# Substitutions in an antibody Fv against a DUF3343 protein

The surface covered by this antibody Fv comprised one face of a helix, nearby strand residues and the loops beside them. It belonged to a DUF3343 domain-containing protein from Anaerotruncus colihominis. All structures and effects described here were predicted by computation, and none was checked by experiment.

Target: MTGYGVIAFESTHLAMQAERRLREAFPIAMMPTPRSITASCGISVRFSLADLDAVTEAMRSIGPDGGWQVHCL

Starting Fv: VH: EVQLVQSGAEVKKPGSSVKVSCKASGGTFSTLLISWVRQAPGQGLEWMGVIMSSIGYTNYAQKFQGRVTITADESTSTAYMELSSLRSEDTAVYYCARSDSEEYYVGGMAYWGQGTLVTVSS VL: NFMLTQPHSVSESPGKTVTISCTRSSGNVRINGVQWYQQRPGSAPTTVIYDHTKRFSGVPDRFSGSIDSSSNSASLTISGLKTEDEADYYCQSEDSSNREEVFGGGTKLTVL

Modelled complex:
């Protein structure tokens, strides 16, 4: 199986904050928000699905409710 | 040590285009946000758009959509803003601004260039 | 019609404290960061506050930022005012609905 996780954001502010915080603990990359994902910000964070639970838990402390969503692609 | 050096002042006729350059130093250019902001004489700051070249991302204010093009050359760490169909109300100082590599998002505008005066006169 | 509203001007004496407000017309101040910039006459803007409350490198402690979620607003507070603080101050935040960065109209601070 070849897949990856994507975090999409409702603001550029949150996208850049999340990248800053997550790169301290996880191998991540910035990417354009995939066309299949509806989000207010065109910048997303890609991560390994092996880290899904840990990344999702980290995001609960980084961004406010309603500002981010995790997608498995 | 972060510097944004912009091209020199320009005088343009209505209907023409202008292309302002912004050479950035310090940090990894391609993963930074480079923003363009203008200020008409005696007026406030007006955001025009942004680029992040590493992911091919650009975004423009609706007011300038169709007239503005923001590009970057990663090999020279230089961003460009081109504004077409110039009118007298486009007379302004044009600034580039860059995000910070350590405080990654500072509105995308942590460090500012010196500004480039563009005068549009008949 | 998203807007950031600032007072047009404020004035105060040296050594005193001034607060400049910045109110978002819509959205959520917590989801979209608020930045503050200082612009002295004839100069490019410089960053003072980012992410609502954080001082940018080299900014004196007498500059502080805050937010108020209930009024959807941010504030810049300058204590111990000095004459060199006389400048225009702009707040800036993001309009998520159209993916634009937006500046407030600016506040002229006079120190007299």
């Amino acid at each position: 199986m070849t897949g990856y996780g994507v975090i999409a954001f409702e603001s550029t502010h949150l996208a850049m904050q999340a990248e800053r915080r997550l790169r301290e603990a996880f191998p991540i990359a910035m990417m354009p928000t995939p066309r299949s994902i509806t989000a207010s910000c065109g910048i997303s964070v890609r991560f390994s699905l092996a880290d899904l639970d840990a990344v999702t838990e980290a995001m609960r402390s980084i961004g406010p409710d309603g500002g981010w969503q995790v997608h498995c692609l | 040590e972060v510097q944004l050096v912009q091209s020199g002042a320009e005088v343009k006729k209505p209907g023409s285009s202008v292309k302002v350059s912004c050479k950035a130093s310090g940090g990894t250019f391609s993963t930074l946000l480079i923003s363009w902001v203008r200020q008409a004489p005696g007026q406030g700051l007006e955001w025009m758009g942004v680029i992040m070249s590493s992911i091919g991302y650009t975004n423009y204010a609706q007011k300038f959509q169709g007239r503005v093009t923001i590009t970057a050359d990663e090999s020279t760490s230089t961003a460009y803003m081109e504004l077409s169909s110039l009118r007298s109300e486009d007379t302004a100082v044009y600034y580039c601004a860059r995000s910070d590599s350590e405080e990654y998002y500072v509105g995308g505008m942590a460090y500012w260039g010196q500004g480039t005066l563009v005068t549009v006169s008949s | 019609n998203f807007m950031l509203t600032q007072p047009h001007s404020v004035s105060e004496s040296p050594g005193k404290t001034v607060t400049i407000s910045c109110t978002r017309s819509s959205g959520n101040v917590r989801i979209n960061g608020v930045q503050w910039y200082q612009q002295r006459p004839g100069s490019a803007p410089t960053t003072v506050i980012y992410d609502h409350t954080k001082r940018f490198s080299g900014v004196p402690d007498r500059f502080s930022g805050s937010i108020d979620s209930s009024s959807n607003s941010a504030s810049l507070t300058i204590s111990g005012l000095k004459t060199e603080d006389e400048a225009d101050y702009y707040c800036q935040s993001e309009d998520s609905s159209n993916r634009e960065e937006v500046f407030g109209g600016g506040t002229k601070l006079t120190v007299l």

Numbering is sequential along each chain and follows no antibody scheme. Binder residues carry the label VH or VL, and unlabelled residues belong to the target.

At the start, VH covered a nonpolar patch around target M16, M30 and I43, and its third CDR loop reached R20 on the helix. VL met a more polar region, including E10 through H13 and the loop at S40. Each mutant was made from the best design so far, called the parent sequence.

1. VH M52I replaced a methionine that lay against target M16 and M30. With the parent sequence as the baseline, it sharply lowered predicted affinity. No reliable complex emerged, so the cause was uncertain, but a shorter, branched isoleucine may have fitted poorly where flexible methionine had reached.

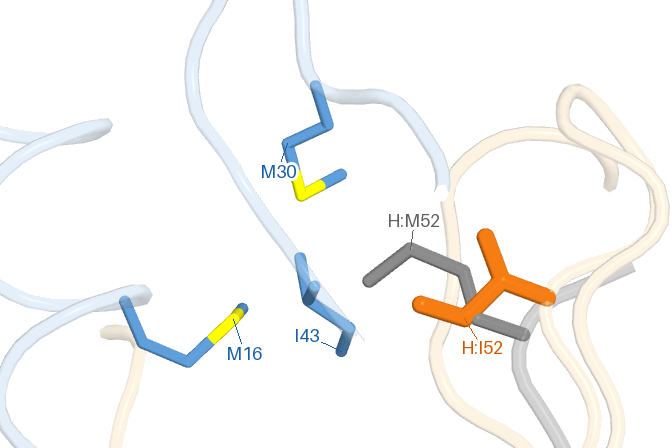
VH M52I near target M16, M30 and I43, with the old side chain in gray, the new one in orange and target residues in blue. Dashes in these pictures mark polar contacts in a single prediction; only those that persist from model to model count as bonds in the text.

2. VH Y104W changed a tyrosine resting on M16 and R20. Following this substitution, the target was expected to be bound far worse than by the parent sequence. The mutant could not be placed with confidence; perhaps the larger ring lacked room beside the helix.

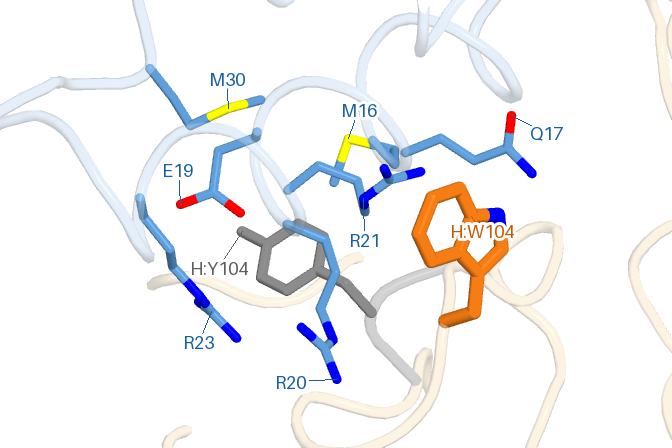
VH Y104W laid onto the parent's pose, near target M16, Q17, R20 and R21.

3. VL N32F exchanged an asparagine that only grazed S11 and H13. In this mutant the modelled interaction was strengthened, and it became the parent sequence. The phenylalanine packed against S11. Meanwhile VL R99 traded hydrogen bonds to the A39 and S40 backbones for a salt bridge with E10 and a bond to its backbone, which VL S96 released. Either the ring or this rearrangement could have supplied the gain.

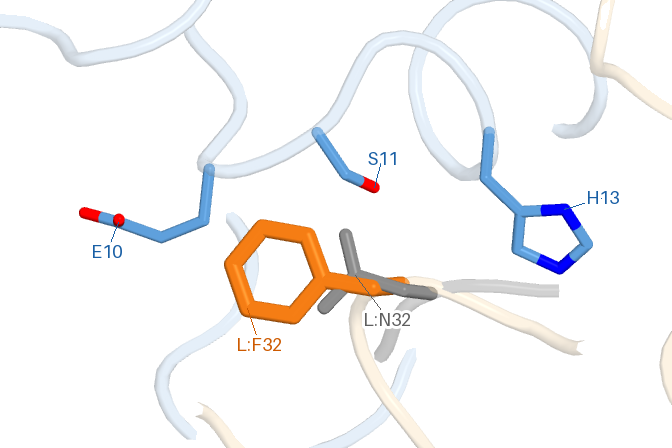
VL N32F with target E10, S11 and H13.

4. VL E94R reversed the charge of a glutamate that lay against S11 and T12 and hydrogen-bonded to the T12 side chain and the backbone of T12 and H13. Predicted binding showed a large regression from the parent sequence, with no dependable pose. Glutamate plausibly capped the exposed backbone NH groups at the start of the helix, which arginine cannot do.

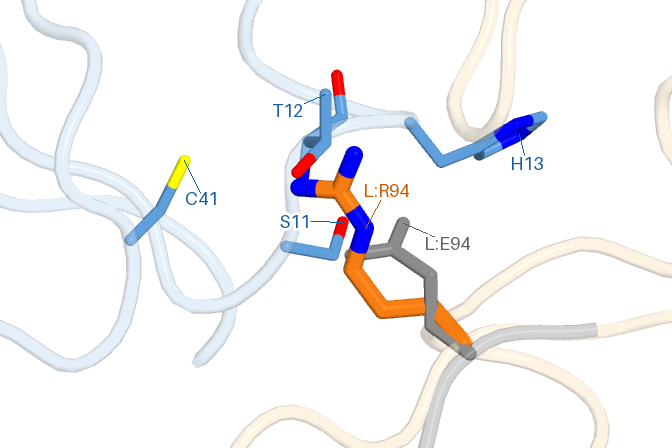
VL E94R laid onto the parent's pose, with target S11, T12, H13 and C41.

5. VH Y57R replaced a tyrosine lying on G42 and I43. With it applied, computed binding was greatly reduced. The binder's position was left unresolved, but a charged, flexible chain was probably a poor substitute for a flat ring on this nonpolar surface.

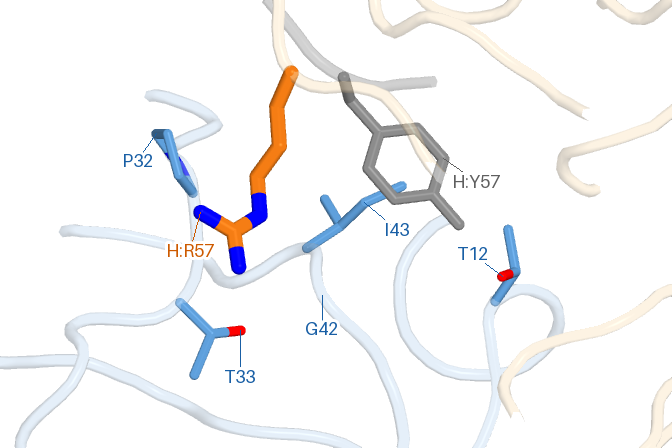
VH Y57R near target P32, G42 and I43.

6. VH L33D + VH Y57S changed the leucine touching M16 and the tyrosine on G42 and I43. The predicted effect on binding was strongly unfavorable. Neither new residue kept a steady contact. VH M52 lost M30 and VH I55 lost M31 and P32, although VL gained contacts at E10 and S40. Small polar side chains seemingly loosened the nonpolar packing, but neither substitution could be blamed individually.

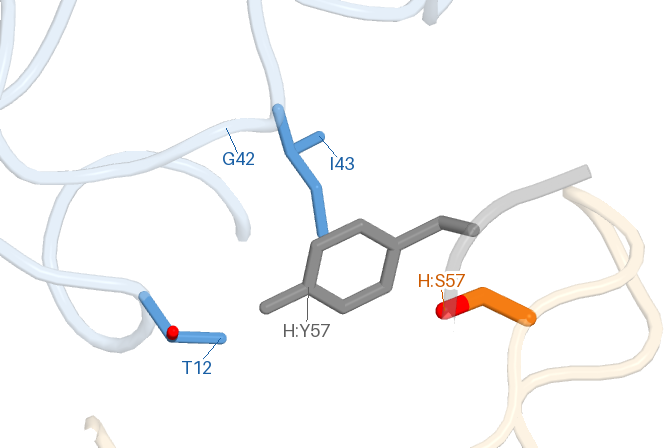
VH Y57S with target T12, G42 and I43.

7. VH Y104L + VL R30I altered a tyrosine that now rested on Q17 and R21 and an arginine that just brushed P64. Relative to the parent sequence, the pair lowered predicted affinity steeply. Without a trustworthy complex, the contacts offered no explanation.

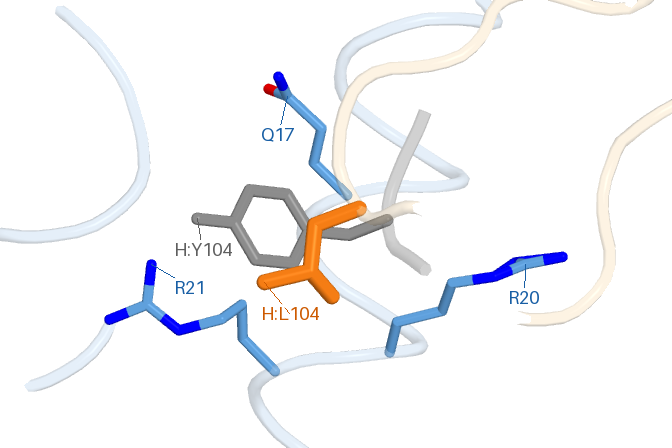
VH Y104L with target Q17, R20 and R21.

8. VL R99N replaced the arginine that formed a salt bridge with E10, bonded to its backbone and also contacted S40. Afterward, the target was expected to be bound better than by the parent sequence, and the substitution was carried forward. Asparagine kept the E10 backbone bond, added one to the C41 backbone and nestled against S40 and C41. The close fit of a short amide between these loops apparently outweighed the lost salt bridge.

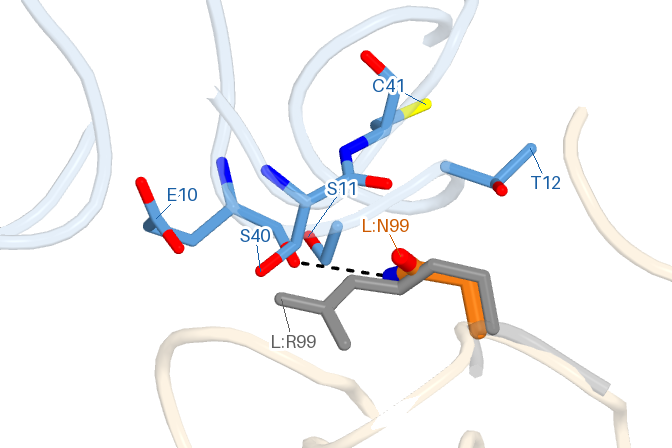
VL R99N near target E10, S40 and C41.

9. VH S101N + VH E103K changed a serine whose backbone bonded to R20 and a glutamate that scarcely reached that residue. The modelled interaction was strengthened, and both joined the parent sequence. The backbones of VH N101, VH E102 and VH K103 now all bonded to R20, and that of VH N101 also to R23. VH Y105 exchanged H13 for Q17, and VH Y104 left R21. Because the new bonds used the binder's backbone, the pair may have acted through loop shape, though their contributions were not separated.

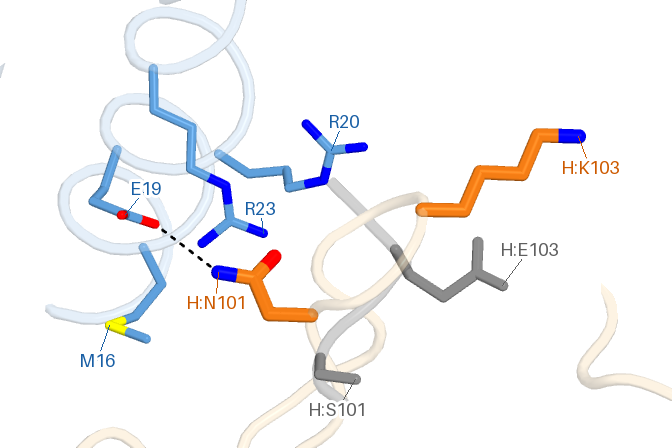
VH S101N + VH E103K with target M16, E19, R20 and R23.

10. VL E94D shortened the glutamate that engaged S11, T12 and H13. Predicted binding fell far below that of the parent sequence. Aspartate still touched S11 and bonded to T12 but lost the H13 backbone. The pose shifted, and despite some new contacts, VH M52 came away from M16 and M30, and VH N101 from R20. Reach therefore seemed to matter even with the charge preserved.

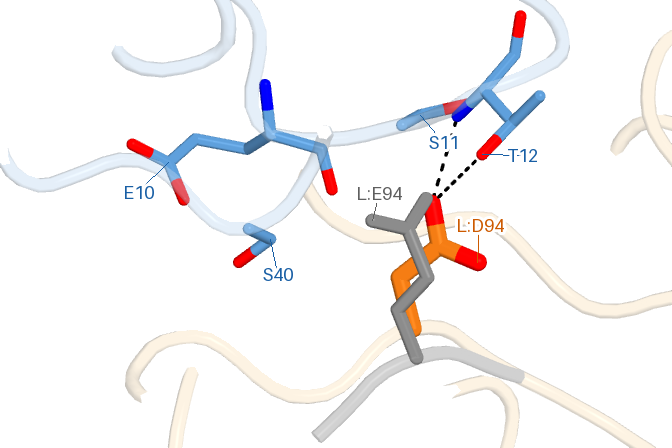
VL E94D with target E10, S11, T12 and S40, the parent laid onto the new pose.

11. VH L33K put lysine in place of the leucine on M16. With this change, computed binding was greatly reduced. Lysine still touched M16, but VH N101 and VH E102 lost their bonds to R20, and VL S96 its bond to S40, while VH Y105 gained packing on R20. A charge beside the nonpolar patch may have been costly to accommodate.

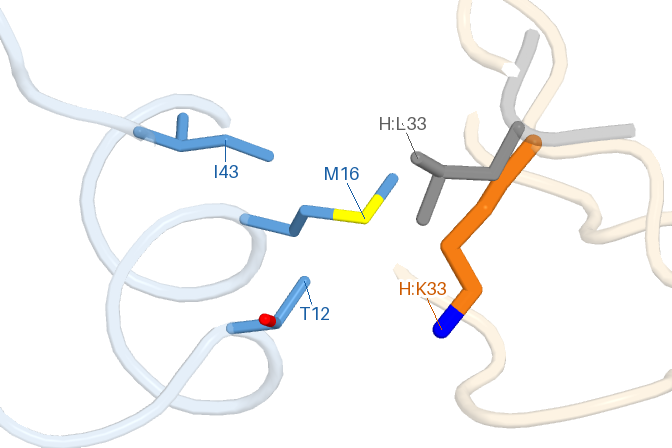
VH L33K with target T12, M16 and I43.

12. VL F32N returned the phenylalanine on S11 to the original asparagine. The predicted effect on binding was about neutral, and the parent sequence kept phenylalanine. Asparagine hydrogen-bonded to S11 and H13, and VH gained packing on T12 and H13, while VL I31 and VL D51 lost contacts. These changes may have balanced out, suggesting that the ring's earlier advantage depended on the surrounding sequence.

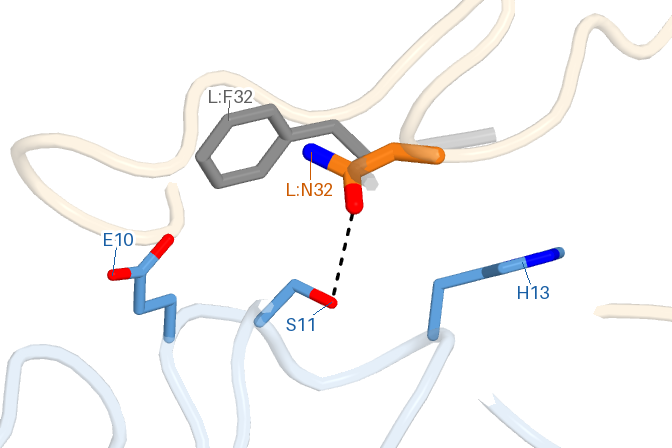
VL F32N with target E10, S11 and H13.

13. VH Y57R, now made in the updated parent sequence, replaced the tyrosine on G42 and I43. It again lowered predicted affinity sharply and yielded no reliable complex. The intervening gains had apparently not made the ring dispensable.

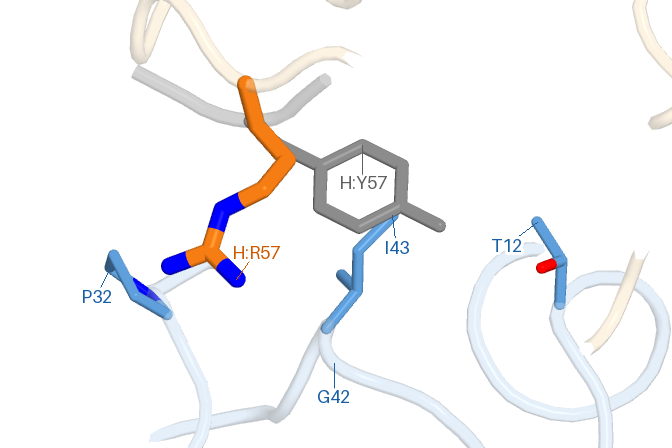
VH Y57R with target T12, P32, G42 and I43.

14. VH Y57E + VL F32R put charged residues in place of the tyrosine on G42 and I43 and the phenylalanine on S11. The target was then expected to be bound far worse than by the parent sequence. No convincing pose was found. Losing the tyrosine was a plausible cause, but the arginine could also have contributed.

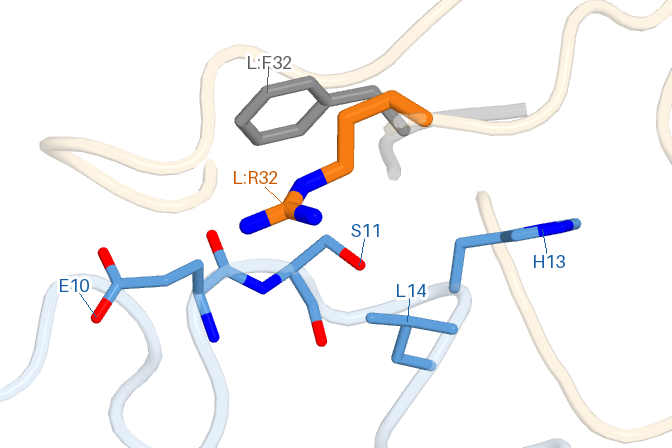
VL F32R laid onto the parent's pose, with target E10, S11, H13 and L14.

15. VL E94Q exchanged the glutamate at S11, T12 and H13 for a neutral amide of similar length. In this mutant the modelled interaction was greatly weakened. The binder adopted a different pose, with the glutamine against A29. Together with the other substitutions here, this suggested that the start of the helix needed both glutamate's charge and its length.

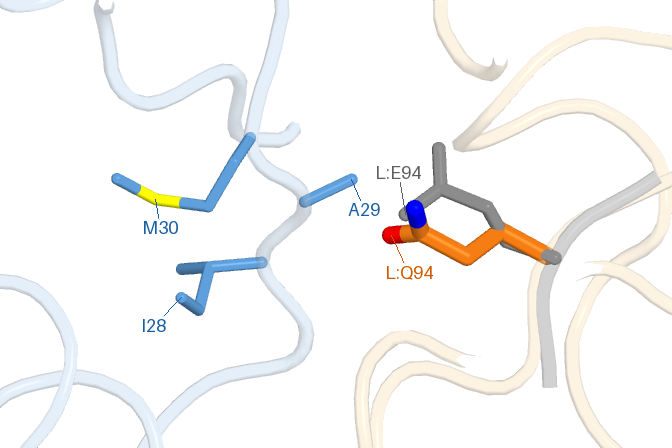
VL E94Q with target I28, A29 and M30, the parent laid onto the new pose.

The best design carried VH S101N + VH E103K + VL N32F + VL R99N. It was predicted to bind far better than the starting Fv, with a confidently modelled interface.

Final Fv: VH: EVQLVQSGAEVKKPGSSVKVSCKASGGTFSTLLISWVRQAPGQGLEWMGVIMSSIGYTNYAQKFQGRVTITADESTSTAYMELSSLRSEDTAVYYCARSDNEKYYVGGMAYWGQGTLVTVSS VL: NFMLTQPHSVSESPGKTVTISCTRSSGNVRIFGVQWYQQRPGSAPTTVIYDHTKRFSGVPDRFSGSIDSSSNSASLTISGLKTEDEADYYCQSEDSSNNEEVFGGGTKLTVL

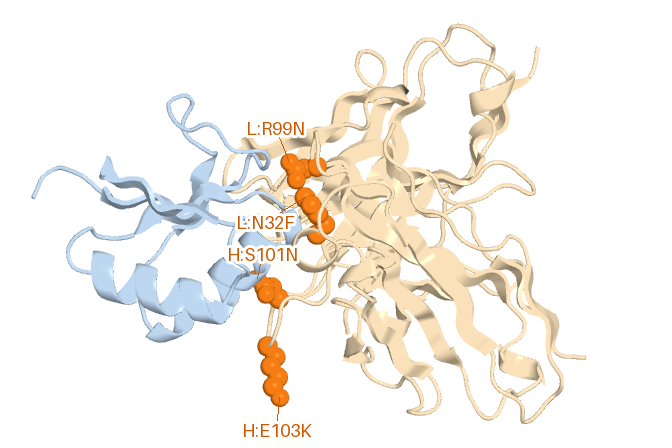
The final complex, with the target in pale blue, the binder in pale orange and side chains that differ from the start as orange spheres.

Against this target, the predictions favored a glutamate at VL 94 to meet the backbone of T12 and H13, and uncharged packing over M16, M30, G42 and I43 from VH L33, VH M52 and the ring of VH Y57. They also favored a short amide at VL 99 between E10 and C41, and a VH 101–103 loop offering its backbone to R20 and R23. VL 32 accepted phenylalanine or asparagine in the final background. VH I55, VH Y105 and VL D51 also lined the interface, but were never varied. The changes to avoid, by these predictions, were charged or small polar residues over the nonpolar patch, isoleucine at VH 52, tryptophan at VH 104, and shortening, neutralizing or reversing the charge of VL E94.